# Reading the interface between a minibinder and a molybdopterin synthase subunit

Our starting design was a helical minibinder of 80 residues. It laid its second and fourth helices against strands and neighbouring loops of its target, molybdopterin synthase catalytic subunit 2 from Mycobacterium.

The target sequence: MTSAGTGPDGVTAVYHDAVVRAAIEAAPIDVGRYQQLADNPAAGALVTFVGAVRDHDRGRRVVALEYSAHPIAQAVLGRVAGDVAHAHRGVCGIAAAHRVGRLDVGEVALCVVVAAEHRRQAFGACRALVEAVKRDLPVWKLQVFTDSENEWVGAP

The starting binder: MTEFERLLARLLDPGLPDEAFLRTQNQVNDFINSGEFGEEDFEKLKATVEKMKKMDLTPDRQVFLNFLMKVVARIEKALQ

Co-folded model of the target and the binder:
């Protein structure tokens, strides 16, 4: 059996058929494309989480972020998405991406789309996947601040 | 011992299981990017990086060391 739902450079392990894409993206994430990929005729609900670069942290102005990914990050993303699909009955589509490289303010760092039969399953699985990504996905950020007032410069 | 010191000590434990090491990497990165990371923490991070350079790390763990070396270099440049 071939890996179900994998795109170019996407998930290669078949952990759950509902996972249609799990990718580490070097280019800007097209949220609409991810919504289309996850959508499914059986779904009564589609829930999207977007984590974007904020213009401030700790009151300091943020200019940009840089994300790096461990080489296994894409496999980990596919695995955690599969675990979420397995744990949430009624999930019929998941598409997830984490961006790497330099991101400007407002760019999408994380996109998670869950399609499910009903809204409760879609919200539950989306929250679970976002939490699992934050905990387990080996992607690391380095913030760049424009303002080095009296605060210690090394703080993000 | 601060929480950050505990996290750094885990990076230096060659017996730490790989799953725990991956979680530790994320926790270290989160702290570095938090408002709690200060000058004393940076000195501890630099010391830990120097110790890690002397260890026989697996290729997977070397990836995180390389990232931390980039962090140190970026912060040192900003302090010029």
């Amino acid at each position: 059996m071939t890996s179900a739902g994998t795109g170019p450079d996407g998930v290669t392990a078949v952990y759950h058929d509902a996972v249609v894409r799990a990718a580490i993206e070097a280019a800007p994430i097209d949220v609409g494309r991810y919504q289309q990929l996850a959508d499914n005729p059986a779904a009564g609900a589609l829930v999207t989480f977007v984590g974007a670069v904020r213009d401030h942290d700790r009151g300091r102005r943020v200019v940009a972020l840089e994300y790096s990914a461990h080489p296994i990050a894409q496999a980990v993303l596919g695995r955690v998405a599969g675990d979420v699909a397995h744990a949430h009955r009624g999930v019929c589509g998941i598409a997830a991406a984490h961006r790497v490289g330099r991101l400007d303010v407002g760019e999408v760092a994380l996109c998670v789309v869950v399609a499910a039969e009903h809204r409760r399953q879609a919200f539950g699985a989306c929250r679970a996947l976002v939490e699992a990504v934050k905990r387990d996905l080996p992607v690391w950020k380095l913030q760049v601040f424009t303002d080095s007032e009296n605060e210690w410069v090394g703080a993000p | 011992m601060t929480e950050f010191e505990r996290l750094l000590a885990r990076l230096l434990d060659p017996g730490l299981p790989d799953e725990a090491f991956l979680r530790t990497q994320n926790q270290v990165n989160d702290f570095i990017n938090s408002g709690e990371f200060g000058e004393e923490d940076f000195e501890k991070l630099k010391a830990t990086v120097e110790k890690m350079k002397k260890m026989d790390l697996t290729p997977d763990r070397q990836v995180f060391l390389n990232f931390l070396m980039k962090v140190v270099a970026r912060i040192e440049k900003a302090l010029q």

Both helices gathered around the target's Trp140, while a second group of hydrophobic binder residues met the target's Trp152. Hydrogen bonds to the target's backbone and salt bridges completed the interface. Every structure and binding outcome here came from computation, with nothing measured. Each mutant was made from, and compared with, the best design so far, which we called the parent.

## Isoleucine in place of Arg23

Isoleucine in place of Arg23 yielded a looser predicted binder. In the parent, this second-helix arginine formed a salt bridge with the target's Asp136 and lay against the target's Arg135, despite their shared positive charge. The mutant could not be placed reliably, but losing the bridge plausibly cost more than relieving the repulsion gained.

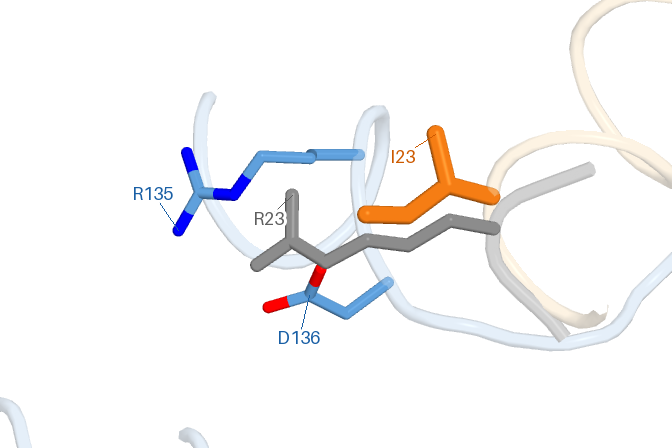
Isoleucine in place of Arg23, with the old side chain gray, the new one orange, and the target's Arg135 and Asp136 blue. Only one of the repeated predictions is pictured each time, with dashes for its possible hydrogen bonds; the text goes by what most predictions agree on, which may be fewer bonds.

## Aspartate in place of Arg23, arginine in place of Lys70

Aspartate in place of Arg23, with arginine in place of Lys70, appeared highly detrimental to predicted binding. The original residues had formed salt bridges with the target's Asp136 and Glu66, respectively. Arginine kept the charge at 70, whereas aspartate would have set one acid against another. That made the reversal the likelier culprit, though neither mutation was tested alone.

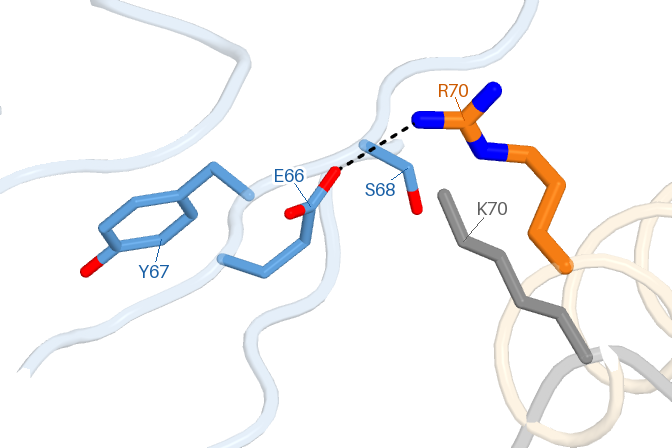
Arginine in place of Lys70, near the target's Glu66, Tyr67 and Ser68.

## Phenylalanine in place of Asn26, glutamine in place of Phe67

With phenylalanine in place of Asn26 and glutamine in place of Phe67, computed binding came out far weaker than the parent's. Asn26 had hydrogen-bonded to the target's Trp140 and to its backbone at Arg135 and Leu137, while Phe67 rested on the same tryptophan. The pair probably put a ring where hydrogen bonds were needed and an amide where hydrophobic surface belonged.

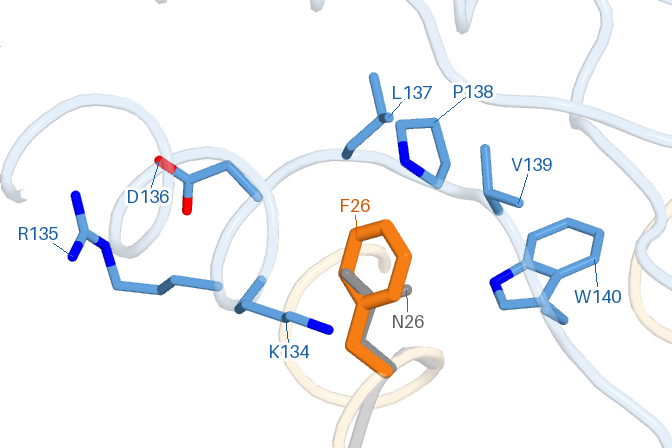
Phenylalanine in place of Asn26, overlaid on the parent's pose beside the target's Arg135, Leu137 and Trp140.

## Phenylalanine in place of Ile32

With phenylalanine in place of Ile32, interaction with the target was predicted to be strongly disfavoured. This second-helix isoleucine had only grazed the target's Gly154, so its contacts did not explain so large a loss.

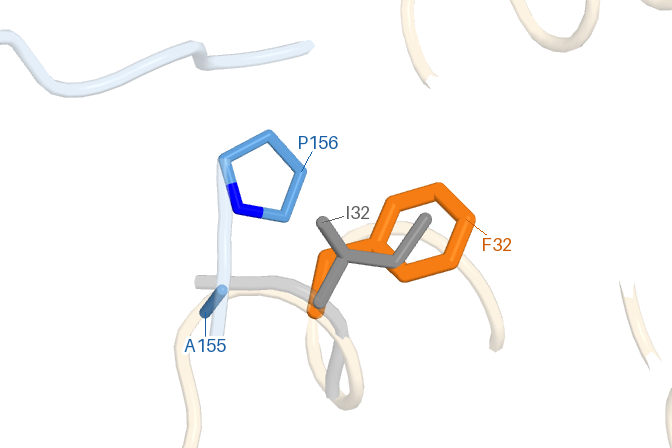
Phenylalanine in place of Ile32, near the target's Ala155 and Pro156.

## Glutamate in place of Asn29

Once glutamate stood in place of Asn29, the target was expected to be bound far worse than by the parent. From the second helix, Asn29 had leaned on the target's Trp140 and hydrogen-bonded to the backbone of its Lys141. Glutamate's longer, charged side chain lacked an amide donor and presumably could not reproduce that arrangement.

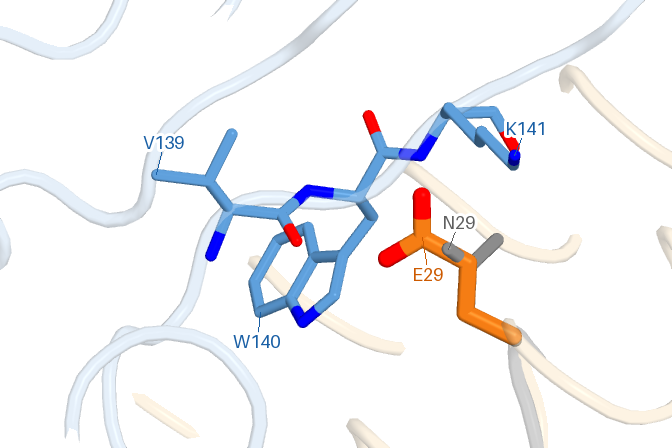
Glutamate in place of Asn29, overlaid on the parent's pose beside the target's Val139, Trp140 and Lys141.

## Leucine in place of Phe37

In our computational screen, leucine in place of Phe37 was predicted to weaken binding. Phe37 had reached from the loop after the second helix to the target's Trp152. No dependable arrangement emerged for the mutant, but the result suggested that a smaller hydrophobic group was a poor substitute for a broad aromatic ring.

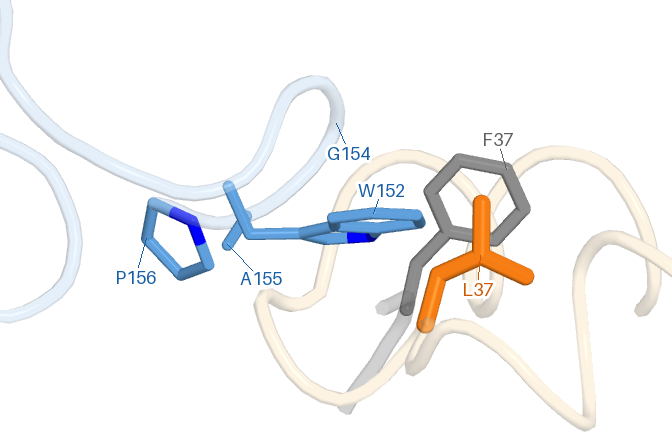
Leucine in place of Phe37, near the target's Trp152 and Pro156.

## Valine in place of Gln25, glutamate in place of Asn33

Valine in place of Gln25, together with glutamate in place of Asn33, yielded a much looser modelled binder. Gln25 had touched the target's Trp140, and Asn33 had lain against the target's Lys141, hydrogen-bonding to its backbone. Any attraction between glutamate and that lysine was apparently insufficient. The backbone bond may have been lost, and valine's poor fit to helices could also have contributed.

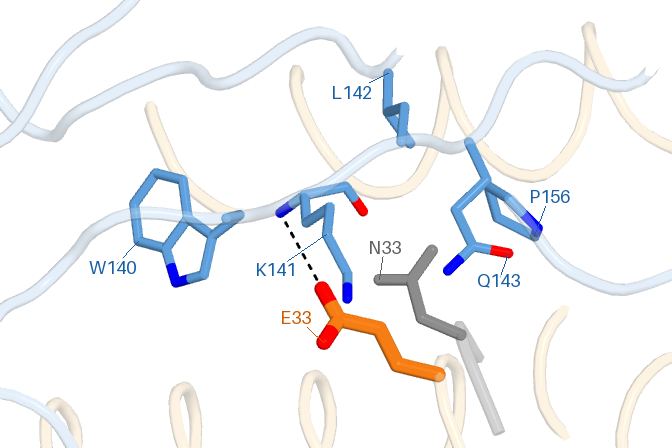
Glutamate in place of Asn33, near the target's Lys141 and Gln143.

## Alanine in place of Glu39, valine in place of Phe67

Alanine in place of Glu39, with valine in place of Phe67, appeared very damaging to computed binding. Glu39, on the third helix, had scarcely reached the target's Trp152, whereas Phe67 pressed against the target's Trp140. Both mutants lacking this phenylalanine fared badly, which hinted that the ring mattered, although each carried another mutation.

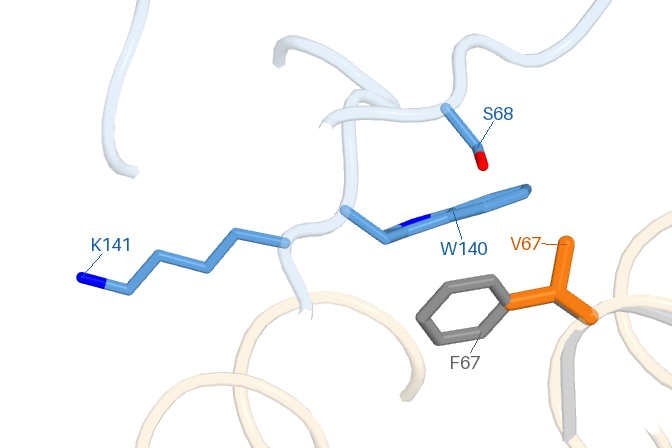
Valine in place of Phe67, overlaid on the parent's pose beside the target's Ser68 and Trp140.

## Isoleucine in place of Phe37 and Arg74

With isoleucine in place of both Phe37 and Arg74, predicted binding came out weaker than the parent's. The ring facing the target's Trp152 was gone again. So was a fourth-helix arginine that had paired with the target's Glu66 and lain along its Leu142. Isoleucine could supply neither an aromatic face nor a charge, so either loss might have mattered.

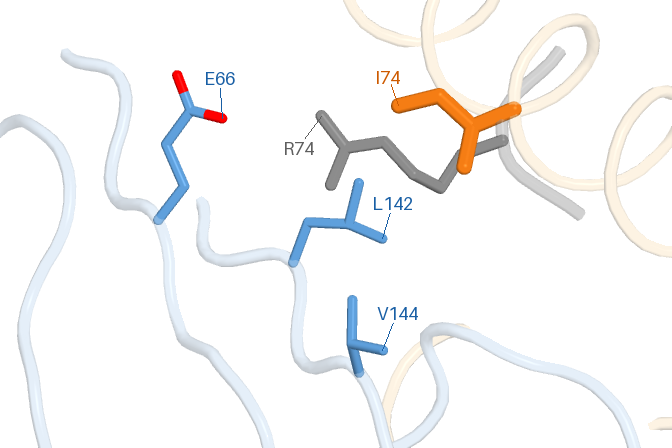
Isoleucine in place of Arg74, near the target's Glu66, Leu142 and Val144.

## Serine in place of Asn29, proline in place of Gly38

In the mutant with serine in place of Asn29 and proline in place of Gly38, the modelled interaction was heavily disfavoured. Serine may have been too short to reach the target's Lys141 backbone while covering its Trp140. Gly38 had merely brushed the target's Trp152, but rigid proline could have distorted the binder's loop. We could not separate these effects.

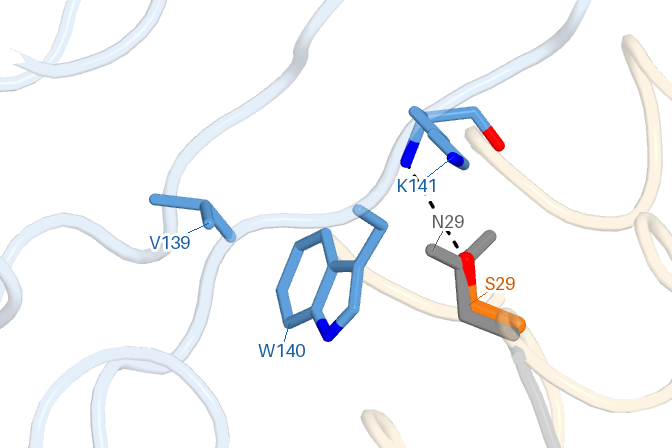
Serine in place of Asn29, near the target's Val139, Trp140 and Lys141.

## Threonine in place of Val63, tyrosine in place of Phe64

After threonine was put in place of Val63 and tyrosine in place of Phe64, the target was predicted to be bound much worse. Both fourth-helix residues had nestled against the target's Trp140, and Val63 also met the target's His70 and Pro71. Each mutation introduced a hydroxyl, and burying one without a partner may have been costly.

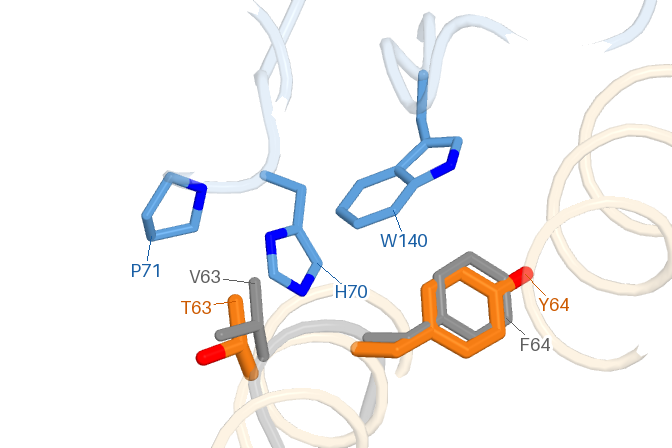
Threonine in place of Val63 and tyrosine in place of Phe64, overlaid on the parent's pose beside the target's His70, Pro71 and Trp140.

## Glutamine in place of Asn29

Glutamine in place of Asn29 was predicted to weaken binding greatly, and the mutant found no convincing position on the target. It kept the amide and added just one methylene. Taken with glutamate and serine, this suggested that bonding to the target's Lys141 backbone depended on asparagine's exact reach.

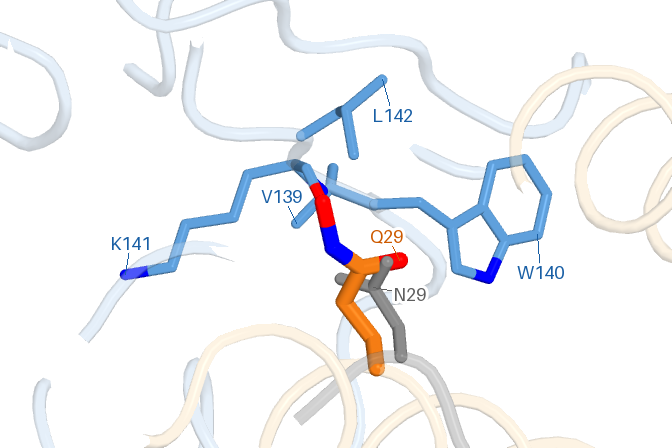
Glutamine in place of Asn29, near the target's Trp140, Lys141 and Leu142.

## Tyrosine in place of Asn26, tryptophan in place of Lys70

Tyrosine in place of Asn26, with tryptophan in place of Lys70, yielded a far looser predicted binder. Bulky rings replaced both the amide that bonded to the target's Arg135, Leu137 and Trp140 and the charge that paired with its Glu66. As with phenylalanine at 26, crowding and lost polar contacts were plausible, but blame could not be divided.

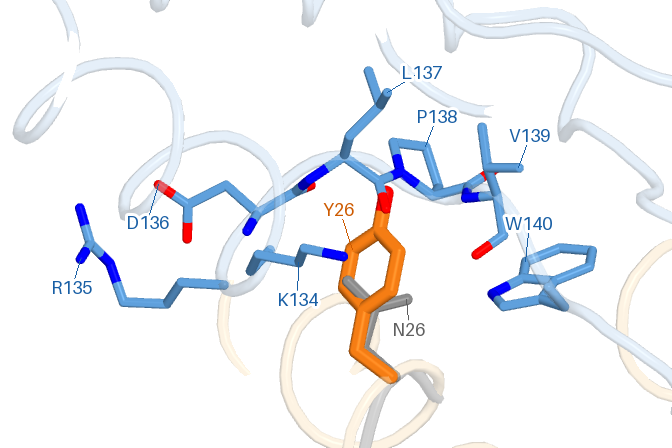
Tyrosine in place of Asn26, overlaid on the parent's pose beside the target's Arg135, Leu137 and Trp140.

## Tyrosine in place of Gln25 and Asn29

Tyrosine in place of both Gln25 and Asn29 appeared severely detrimental to modelled binding. These residues had sat one helical turn apart against the target's Trp140, where two large rings probably lacked room. Given the earlier mutants at 29, losing that asparagine could have been enough.

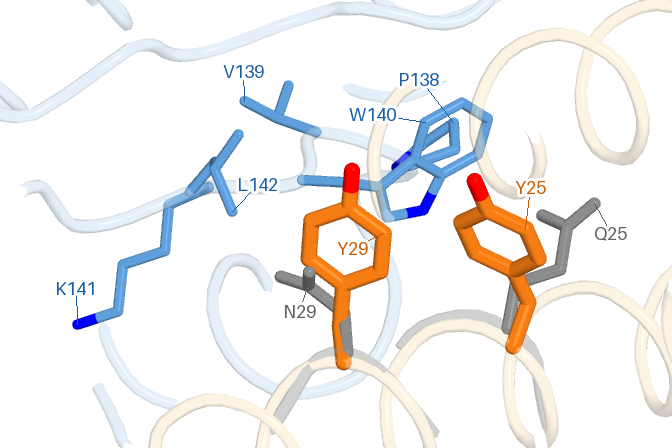
Tyrosine in place of Gln25 and Asn29, overlaid on the parent's pose beside the target's Pro138, Trp140 and Lys141.

## Glutamate in place of Val71

With glutamate in place of Val71, computed binding came out about equal to the parent's. Glutamate rested against the target's Leu142, as valine had. Its methylenes perhaps supplied that contact while the charge stayed in water. The mutation was not kept, and the starting design remained the parent.

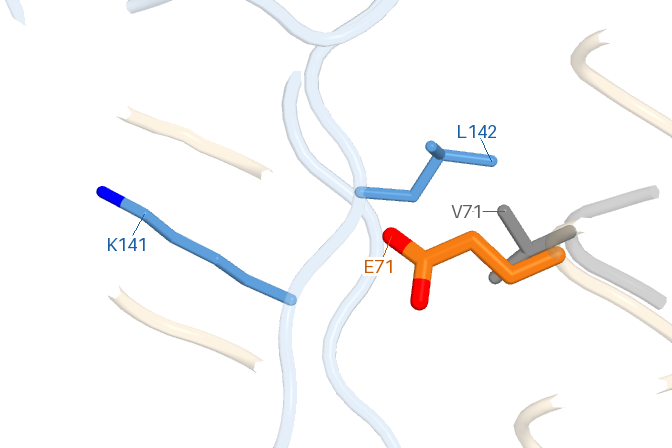
Glutamate in place of Val71, near the target's Lys141 and Leu142.

## Aspartate in place of Gly38, arginine in place of Glu39

With aspartate in place of Gly38 and arginine in place of Glu39, the interaction was predicted to be strongly favoured, and this mutant became the parent. Both positions still only skimmed the target's Trp152, with Asp38 also brushing the target's Pro156. Elsewhere, the backbone of the binder's Phe37 gained a hydrogen bond to that tryptophan, while the binder's Leu22 lost contact with the target's Ile72.

The pair may have settled the junction between the loop and the third helix, since aspartate often caps the start of a helix. The direct contacts explained little, however, and neither mutation could take the credit alone.

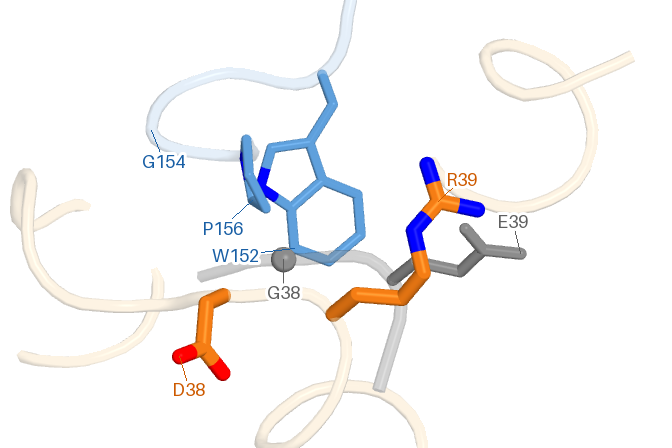
Aspartate in place of Gly38 and arginine in place of Glu39, near the target's Trp152, Gly154 and Pro156.

## Glycine in place of Gln25

Once glycine stood in place of Gln25, the target was expected to be bound far better than by the new parent, and the mutation was kept. Glutamine had lain against the target's Trp140, whereas glycine made no lasting contact. The gains came elsewhere: the binder's Glu19 formed a salt bridge with the target's Arg79, and the target's His70 gained packing from the binder's Leu22 and a hydrogen bond with the binder's Asp60, which had previously bonded through its backbone.

Removing the side chain may have let the second helix seat more comfortably. Valine and tyrosine would not have freed that space, though both had been tried only alongside other mutations.

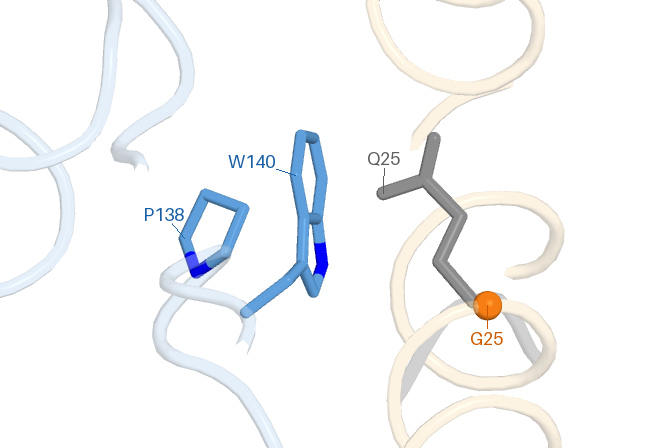
Glycine in place of Gln25, near the target's Pro138 and Trp140.

## The design with Gly25, Asp38 and Arg39

The best design overall carried glycine in place of Gln25, aspartate in place of Gly38 and arginine in place of Glu39. Its predicted binding was far better than the starting design's, and its interface was modelled with confidence.

The final binder: MTEFERLLARLLDPGLPDEAFLRTGNQVNDFINSGEFDREDFEKLKATVEKMKKMDLTPDRQVFLNFLMKVVARIEKALQ

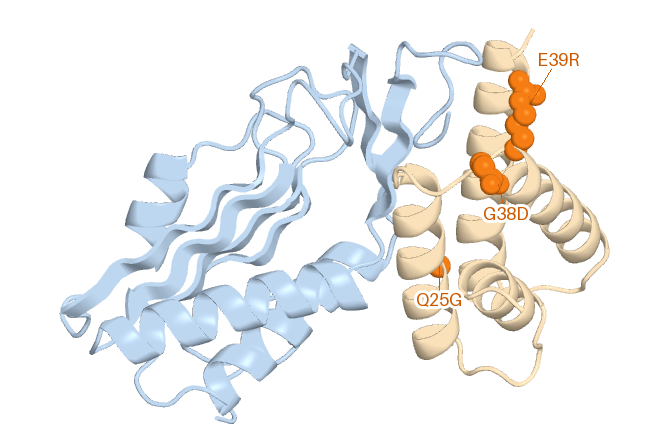
The whole final complex, with the target pale blue, the binder pale orange and the side chains that differ from the start as orange spheres.

## What this target wanted from a binder

The predictions favoured hydrophobic cover for two target tryptophans. The binder's Val63, Phe64 and Phe67 met Trp140, while its Phe37, Phe42, Ile75 and Leu79, joined by Arg39, met Trp152. They also favoured asparagines at binder positions 26, 29 and 33 for bonding to the target's backbone, with the cleanest evidence at 29. Around this core, the binder's Arg23 paired with the target's Asp136, the binder's Lys70 and Arg74 with the target's Glu66, and the binder's Glu19 with the target's Arg79.

The predicted gains came from glycine at binder position 25 and from Asp38 with Arg39, while position 71 tolerated glutamate. Single mutants argued against lengthening Asn29, removing the charge at 23, shrinking Phe37 or putting phenylalanine at 32. Paired mutants argued, less directly, against bulky rings at 26, a smaller side chain at 67, and polar groups in the fourth-helix patch that covered the target's Trp140.